The binder covers a largely helical surface of a DUF1844 domain-containing protein from Actinomycetota, where aromatic and aliphatic side chains lie among acidic and polar ones. The binder is a 124-residue nanobody, and both chains are numbered sequentially rather than by an antibody scheme.

Target sequence: MSNTPDPENSRTNKTNEAGQEKLAELDRLRNEILSSSPEIVIANHCFGLFELAAIYLSDSPPRLRDATLAIDALAGLAGSIKGRLGEYELEILDGISQLRLAFVQMSTLSTETAKTD

Starting nanobody: QVQLVESGGGLVQAGGSLRLSCAASRRTSSILHMAWFRQAPGKEREFVAKIHAYLDTTTYGDSVKGRFTISRDKGKNTVYLQMDSLKPEDTAVYYCAATERSGLLRREEDYDYWGQGTQVTVSS

Co-folded model of the target and the binder:
């Protein structure tokens, strides 16, 4: 009954193939994550927030308010898992300190640019 | 494609200094980080230092922290590695690398572009 010459069966097969390809991609991603320690995976997410802050700070003009959100999110995440990232914790804390210094520097440049414009 | 060319390697006495340069073949506006790695004979490639392409934020490997300084010019085409207080264990081929990715970026596979390497030899 459902196995017909009509186009509905053809569309169903096309959808299943696209879905199967997406599932295969998800399985490869799962295996890459599971092959790494959770400390490395979580640290990489922390550096994703670092990069987000860096992107906001490096815009012209710098997006200082958006950068503050990213920096605060990173600091909050690091604080909530304090002591649980082993050797990566110091690098993340150092990254937060460097972002805060860069924020001050970009805030000064933004003020100077607004003055000359 | 980005092409990276290292220079500045050579022979130096222990306690001495050396400065490596890495020139990119063109503007690297899509590059987020540049790094130095090194490989001593019989060892795997080791992370040395990285620098953010926009903010000059830096990260160092533990074995070089306090002795090596990574920097870049304001034109963003050249990255430097100033190596001070050199030790015989710093002897290696030094490689420049670059990536469009974010993350820890401590591993060889995190980097998309590589130079050919420059030899540094520290005699005791």
């Amino acid at each position: 009954m459902s196995n017909t010459p009509d186009p509905e069966n053809s569309r169903t097969n096309k959808t299943n193939e696209a879905g199967q390809e997406k599932l295969a991609e998800l399985d490869r991603l799962r295996n890459e994550i599971l092959s790494s320690s959770p400390e490395i995976v979580i640290a990489n997410h922390c550096f994703g927030l670092f990069e987000l802050a860096a992107i906001y700070l490096s815009d012209s003009p710098p997006r200082l308010r958006d950068a503050t959100l990213a920096i605060d999110a990173l600091a909050g995440l690091a604080g909530s898992i304090k002591g649980r990232l082993g050797e990566y914790e110091l690098e993340i804390l150092d990254g937060i300190s460097q972002l805060r210094l860069a924020f001050v520097q970009m805030s000064t440049l933004s003020t100077e640019t607004a003055k000359t414009d | 494609q980005v092409q990276l060319v290292e220079s500045g390697g050579g022979l130096v006495q222990a306690g001495g200094s050396l400065r490596l340069s890495c020139a990119a073949s063109r503007r690297t506006s899509s590059i987020l980080h540049m790094a130095w790695f090194r490989q001593a004979p019989g060892k795997e490639r080791e992370f040395v230092a990285k620098i953010h392409a926009y903010l000059d934020t830096t990260t160092y490997g533990d074995s070089v922290k306090g002795r090596f300084t990574i920097s870049r010019d304001k034109g963003k085409n050249t990255v430097y590695l100033q190596m001070d207080s050199l030790k015989p264990e710093d002897t290696a081929v030094y490689y420049c690398a670059a990536t469009e990715r974010s993350g820890l970026l401590r591993r060889e596979e995190d980097y998309d572009y590589w130079g050919q390497g420059t030899q540094v030899t520290v005699s005791s």

All structures and changes in binding described here are computed from predicted interfaces, and none is measured.

In the starting model, Leu32 and His33 of the nanobody's CDR1 meet target Glu51. CDR2 lies across target Phe50, Glu51, Ala54, Leu57, Ser58, Gln98 and Ala102, while CDR3 reaches Ala43, Asn44, Phe47, Glu51 and Tyr88. Binder Lys50 and Arg106 both form salt bridges with target Glu91. Each round alters the best design so far, called the reference, and is compared with it.

Round 1 makes the substitution R106T in CDR3, after which the predicted affinity for the target is lower. Arg106 pairs with target Glu91, whereas threonine is short and uncharged and cannot form a salt bridge. The variant has no reliable docked structure, so the lost charge pair is a likely cause rather than a demonstrated one. The starting design remains the reference.

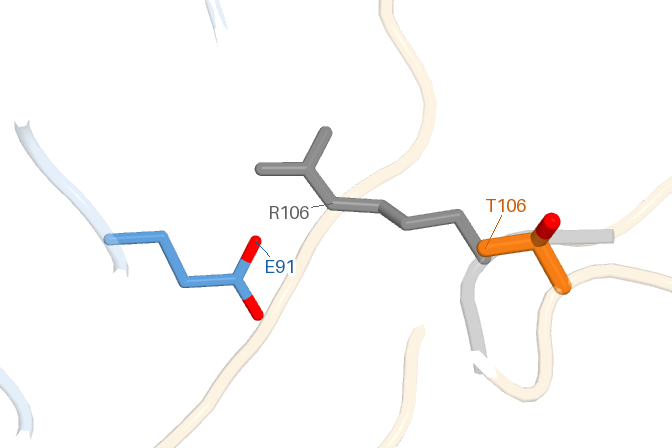
R106T beside target Glu91, with the old side chain in gray, the new one in orange and target residues in blue. In every panel, a dashed line is a polar contact in that particular model; some don't hold up in repeat predictions, and the text doesn't count them.

With S102A installed in round 2, the nanobody is expected to be an inferior binder. Ser102 in CDR3 rests against target Glu51, and alanine removes its hydroxyl, leaving only a methyl group. Reduced contact could account for the result, but the variant cannot be placed on the target with confidence. Serine stays.

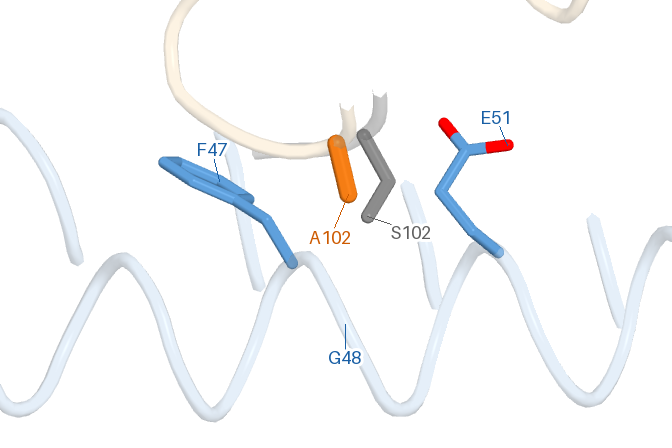
S102A with target Phe47, Gly48 and Glu51.

Round 3 checks G103N/R106P in silico, and the pair looks like a downgrade. Binder Gly103 only grazes target Asn44 and Phe47, and asparagine adds bulk there. Proline removes the Arg106 salt bridge to target Glu91 and restricts the CDR3 backbone. The binding geometry is uncertain, the two effects cannot be separated, and neither substitution is kept.

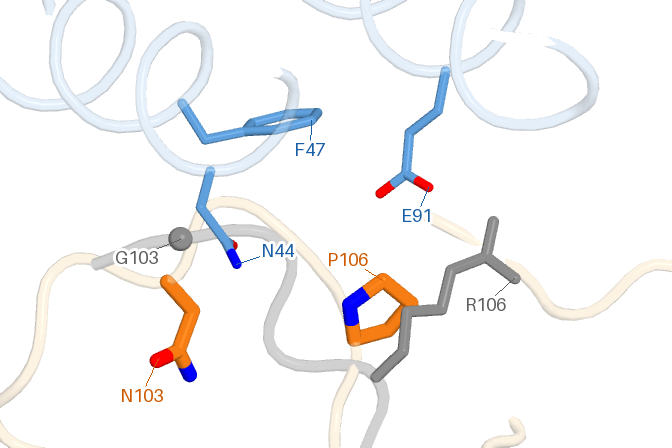
G103N/R106P laid onto the earlier design's pose, with target Asn44, Phe47 and Glu91.

After Y54R in round 4, the computed affinity is higher. This CDR2 position packs against target Ser58 as either tyrosine or arginine, so the contacts do not explain the gain. A flexible, positive side chain may suit a target rich in acidic residues, although no new salt bridge appears. The Y54R variant becomes the reference.

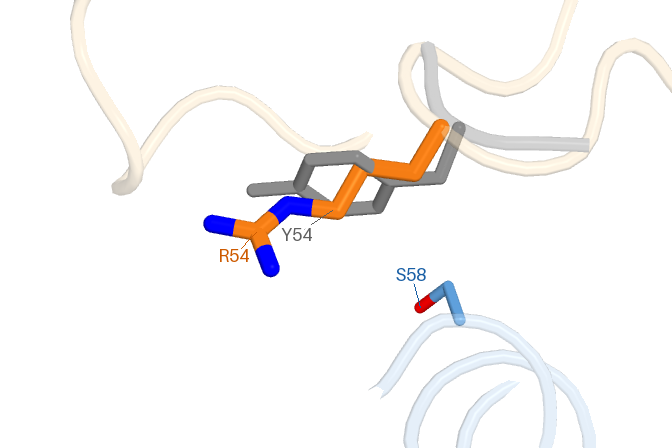
Y54R next to target Ser58.

With R106M in round 5, the design is predicted to be a far inferior binder. Methionine keeps much of arginine's length and flexibility but has no charge to offer target Glu91, and no dependable pose emerges. Together with the threonine result, this suggests that the position needs the positive group as well as reach. Arg106 is retained.

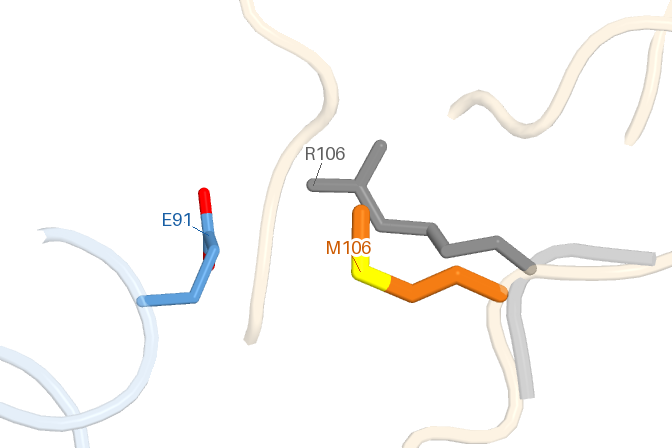
R106M near target Glu91.

Round 6 tests T57Y/D110G, which looks like a major downgrade in the calculation. Binder Thr57 in CDR2 fits against target Phe50 and Gln98, where a tyrosine ring may be too large. Asp110 in CDR3 makes no consistent contact with the target, though glycine there could loosen the loop. The complex is not modelled with confidence, and either substitution could be responsible. Both are discarded.

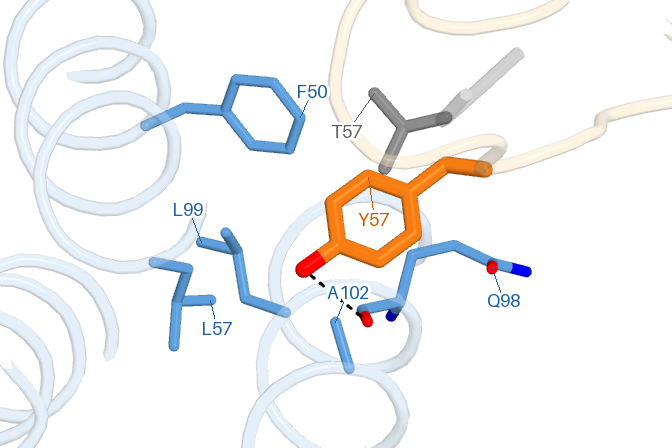
T57Y among target Phe50, Leu57, Gln98, Leu99 and Ala102.

After G103D in round 7, the predicted affinity is much lower. Glycine at this CDR3 position lies just within reach of target Asn44 and Phe47. Aspartate may crowd that spot, bring an unwelcome negative charge or disfavor a backbone shape that glycine allows. Without a trustworthy pose these explanations remain open, and the reference keeps Gly103.

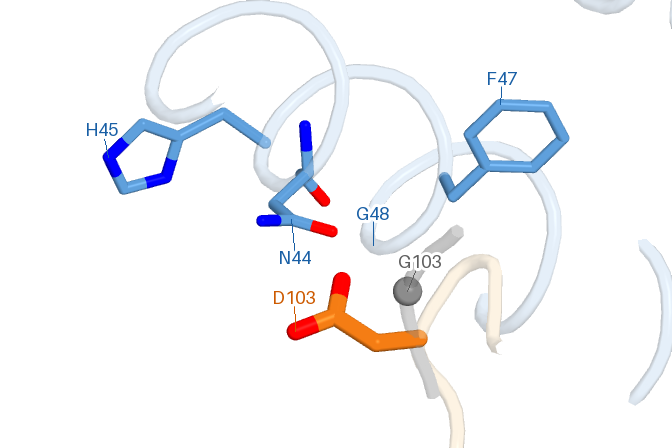
G103D laid onto the earlier design's pose, with target Asn44, His45, Phe47 and Gly48.

With L104F in round 8, the nanobody is expected to be a superior binder. Leu104 in CDR3 packs against target Ile40, Ala43, Asn44, Phe47 and Tyr88, with a backbone hydrogen bond to Asn44. Phenylalanine keeps Phe47 and Tyr88 and exchanges the rest for Glu87 and Glu91. A ring placed against two target aromatics plausibly gives a better fit.

Elsewhere, binder Ser102 gains a hydrogen bond to the backbone of target Phe47. Binder Leu32 eases away from target Glu51, and binder Leu55 from target Ala102. The new reference carries Y54R/L104F.

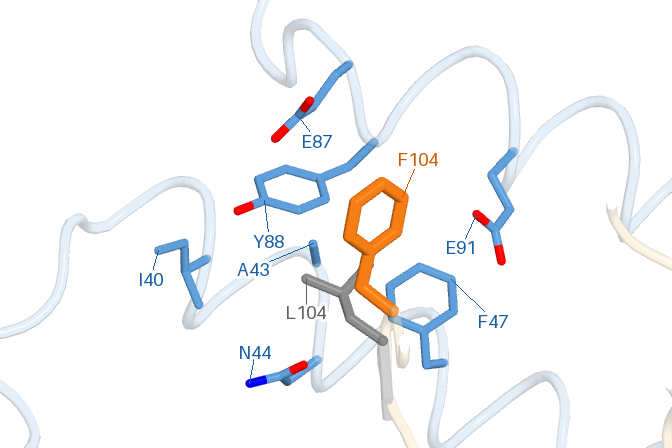
L104F with target Ile40, Ala43, Asn44, Phe47, Glu87, Tyr88 and Glu91.

Round 9 evaluates F104E in silico, and it looks like a severe downgrade. The ring's packing against target Phe47, Glu87, Tyr88 and Glu91 disappears, glutamate finds no stable partner, and the nanobody adopts a different pose. A carboxylate is probably a poor match for an aromatic patch bordered by two glutamates. Phe104 stays.

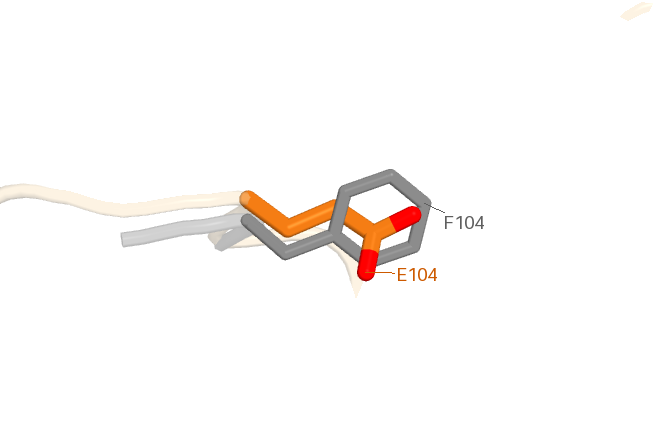
F104E with the old binder laid onto the new pose, where no target residue is close enough to be drawn.

After L32T in round 10, the modelled affinity is lower. Threonine at this CDR1 position packs against target Glu51, which the reference leucine only brushes. However, binder His33 loses its hydrogen bond to Glu51, binder Leu55 loses target Leu57, and binder Thr57 loses target Phe50. The local gain seems to come at the expense of the neighboring fit, and the substitution is dropped.

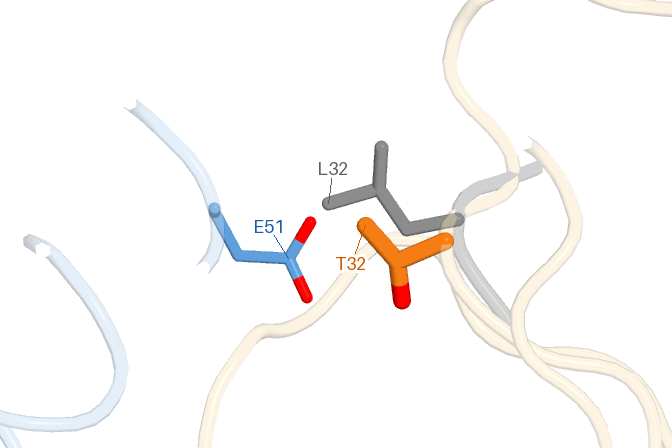
L32T beside target Glu51.

With L32V/H33Y in round 11, the design is predicted to be a superior binder. Valine, like leucine, makes only slight contact with target Glu51. Tyrosine gives up the His33 hydrogen bond to Glu51 and lightly touches target Phe50, while the bond from binder Ser102 to the target Phe47 backbone is also lost. These contacts do not account for the improvement, and neither substitution can be credited alone. Both CDR1 changes join the reference.

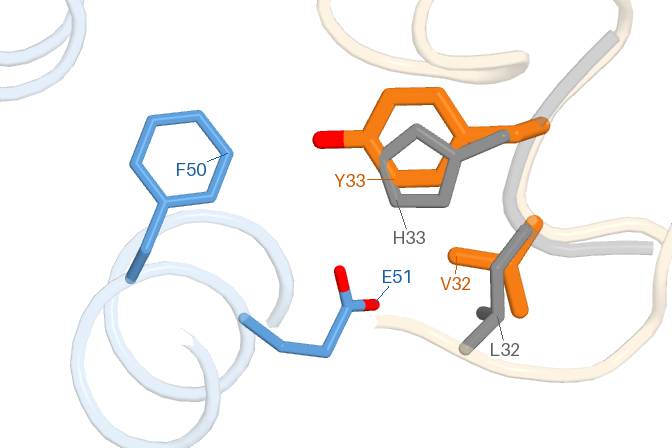
L32V/H33Y with target Phe50 and Glu51.

Round 12 checks the reversion F104L, which computationally looks like a large downgrade. Leucine recovers its packing against target Ile40, Ala43 and Asn44 and its backbone hydrogen bond to Asn44. It keeps Phe47 and Tyr88 but leaves Glu87 and Glu91. The ring's fit appears to be worth more than leucine's broader spread of contacts, so Phe104 is retained.

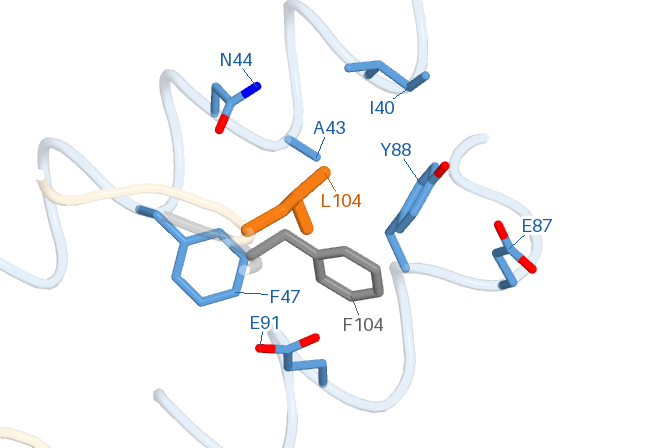
F104L with target Ile40, Ala43, Asn44, Phe47, Glu87, Tyr88 and Glu91.

After R106Y in round 13, the expected affinity is far lower. Tyrosine is large and can donate a hydrogen bond, but it cannot reproduce arginine's ionic pairing with target Glu91. As with the other uncharged replacements, the model settles on no convincing arrangement, which again points to a need for the charge. The reference is unchanged.

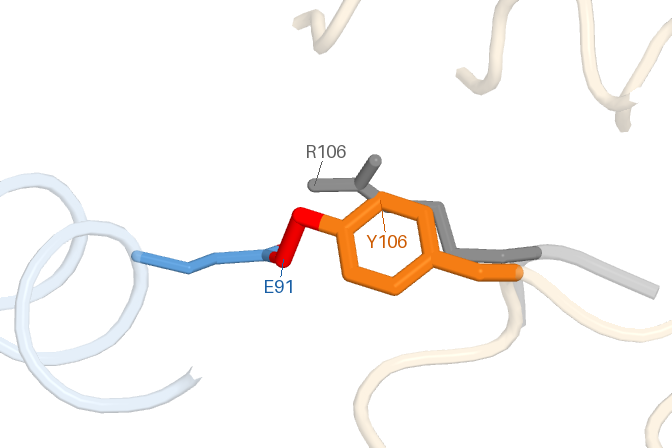
R106Y near target Glu91.

With L55V in round 14, the nanobody is predicted to be a superior binder. In the current reference, Leu55 in CDR2 touches target Ala54, Leu57 and, once again, Ala102, whereas valine touches only Ala54. The smaller, beta-branched side chain may let the loop sit more comfortably, but the contacts alone offer no reason for a gain. L55V is carried forward.

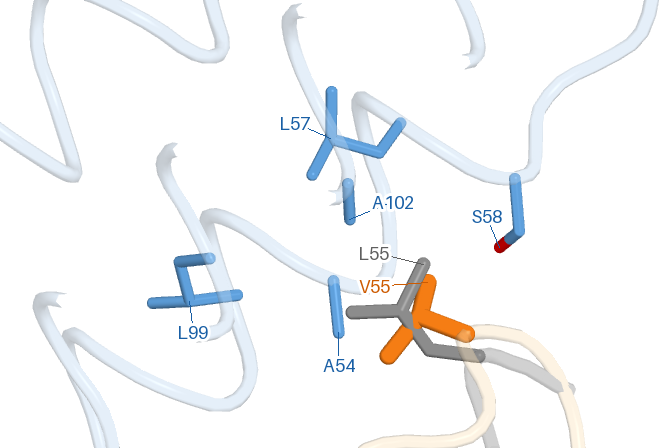
L55V among target Ala54, Leu57, Ser58, Leu99 and Ala102.

Round 15 assesses K50L in silico, and it looks like a substantial downgrade. Lys50 in CDR2 forms the other salt bridge to target Glu91, and leucine makes no lasting contact in its place. Binder Thr59 also loses its packing against Glu91, and binder Phe104 loses target Glu87. The lysine therefore seems to hold neighboring contacts in place as well as supplying charge, and it is kept.

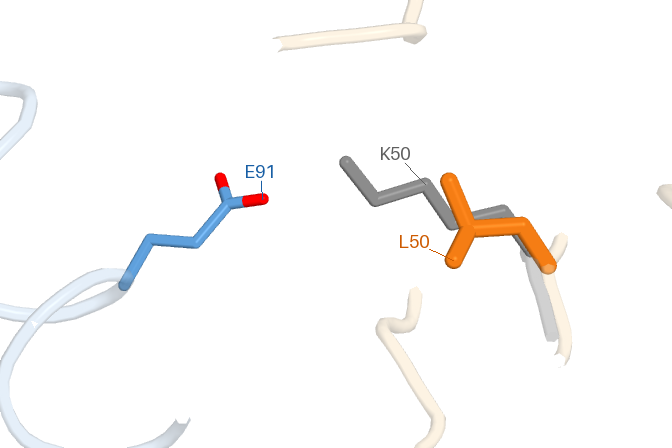
K50L near target Glu91.

After S102V in round 16, the predicted affinity is about the same. Valine preserves the CDR3 serine's packing against target Glu51 and adds contact with target Phe47. The hydroxyl thus appears dispensable in this reference. The earlier alanine result may reflect too small a side chain, although it comes from a different background. With no clear gain, Ser102 stays.

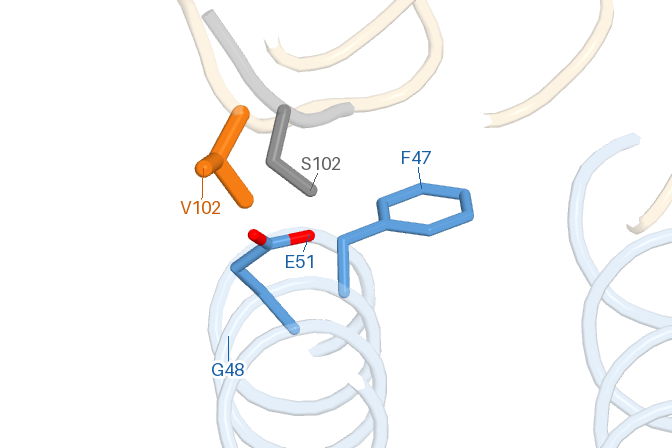
S102V with target Phe47, Gly48 and Glu51.

With F104D in round 17, the design is expected to be a much inferior binder. Aspartate still touches target Phe47 and Tyr88, but it loses the ring's packing against Glu87 and Glu91 and puts a negative charge close to Glu91. Repulsion and reduced nonpolar surface probably both contribute, in line with the glutamate result. The substitution is not kept.

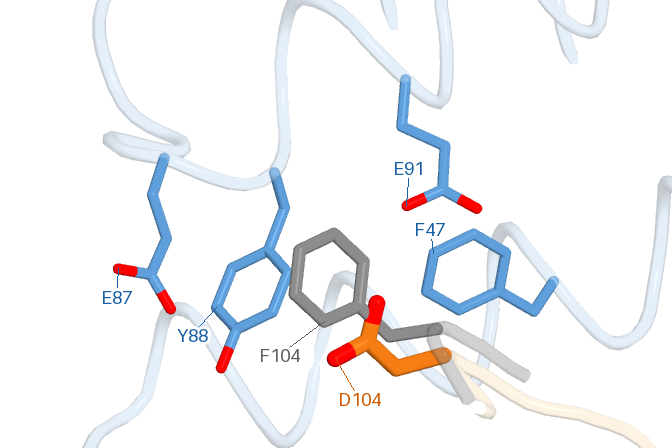
F104D with target Phe47, Glu87, Tyr88 and Glu91.

Round 18 checks F104L again, now alongside Val55, and the calculation indicates a downgrade. Leucine packs against target Phe47 and Tyr88 and makes the backbone hydrogen bond to Asn44, but lacks the ring's contacts with Glu87 and Glu91. The penalty is smaller than in round 12, yet the preference for phenylalanine holds in both backgrounds. The reference stands.

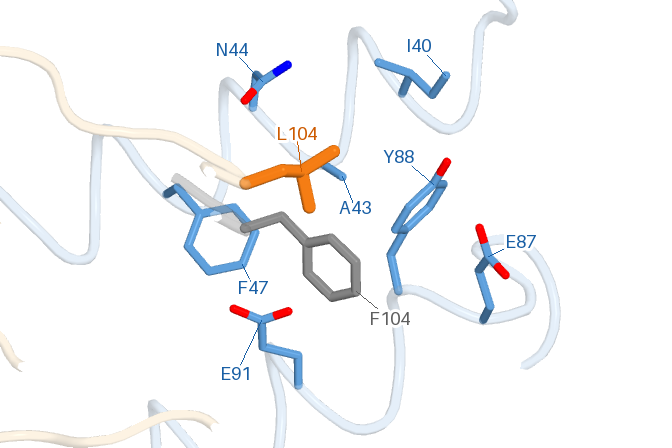
F104L with target Ile40, Ala43, Asn44, Phe47, Glu87, Tyr88 and Glu91.

The best design overall is the reference from round 14, carrying L32V/H33Y/Y54R/L55V/L104F. It is predicted to bind far better than the starting nanobody, and its interface is modelled with confidence.

Final nanobody: QVQLVESGGGLVQAGGSLRLSCAASRRTSSIVYMAWFRQAPGKEREFVAKIHARVDTTTYGDSVKGRFTISRDKGKNTVYLQMDSLKPEDTAVYYCAATERSGFLRREEDYDYWGQGTQVTVSS

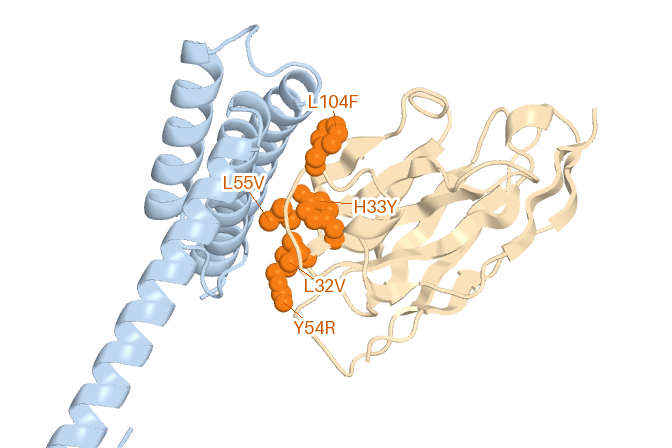
The whole final complex, with the target in pale blue, the binder in pale orange and side chains that differ from the start as orange spheres.

Against this target, the predictions favor two positive side chains, binder Lys50 and Arg106, paired with target Glu91. They also favor an aromatic ring at binder position 104, where phenylalanine lies against target Phe47 and Tyr88 and reaches Glu87 and Glu91. Leucine is predicted to bind less well there, and acidic residues far less well.

The rest of the modelled interface comes mainly from CDR2. Binder His52 hydrogen-bonds to target Glu51 and packs against Ala54, binder Thr57 meets target Phe50 and Gln98, binder Thr58 makes a backbone hydrogen bond to Gln98, and binder Thr59 rests on Glu91. None of these is varied alone, so their individual importance is untested. Along the binder, the predictions prefer arginine to tyrosine at 54, valine to leucine at 55, and Val32 with Tyr33 as a pair, while position 102 accepts serine or valine.

The predictions argue against uncharged replacements at binder positions 50 and 106, negative charge at 103 or 104, alanine at 102, threonine at 32 and the T57Y/D110G combination. They also caution against judging a design by how many contacts it makes, since several favored substitutions give up contacts.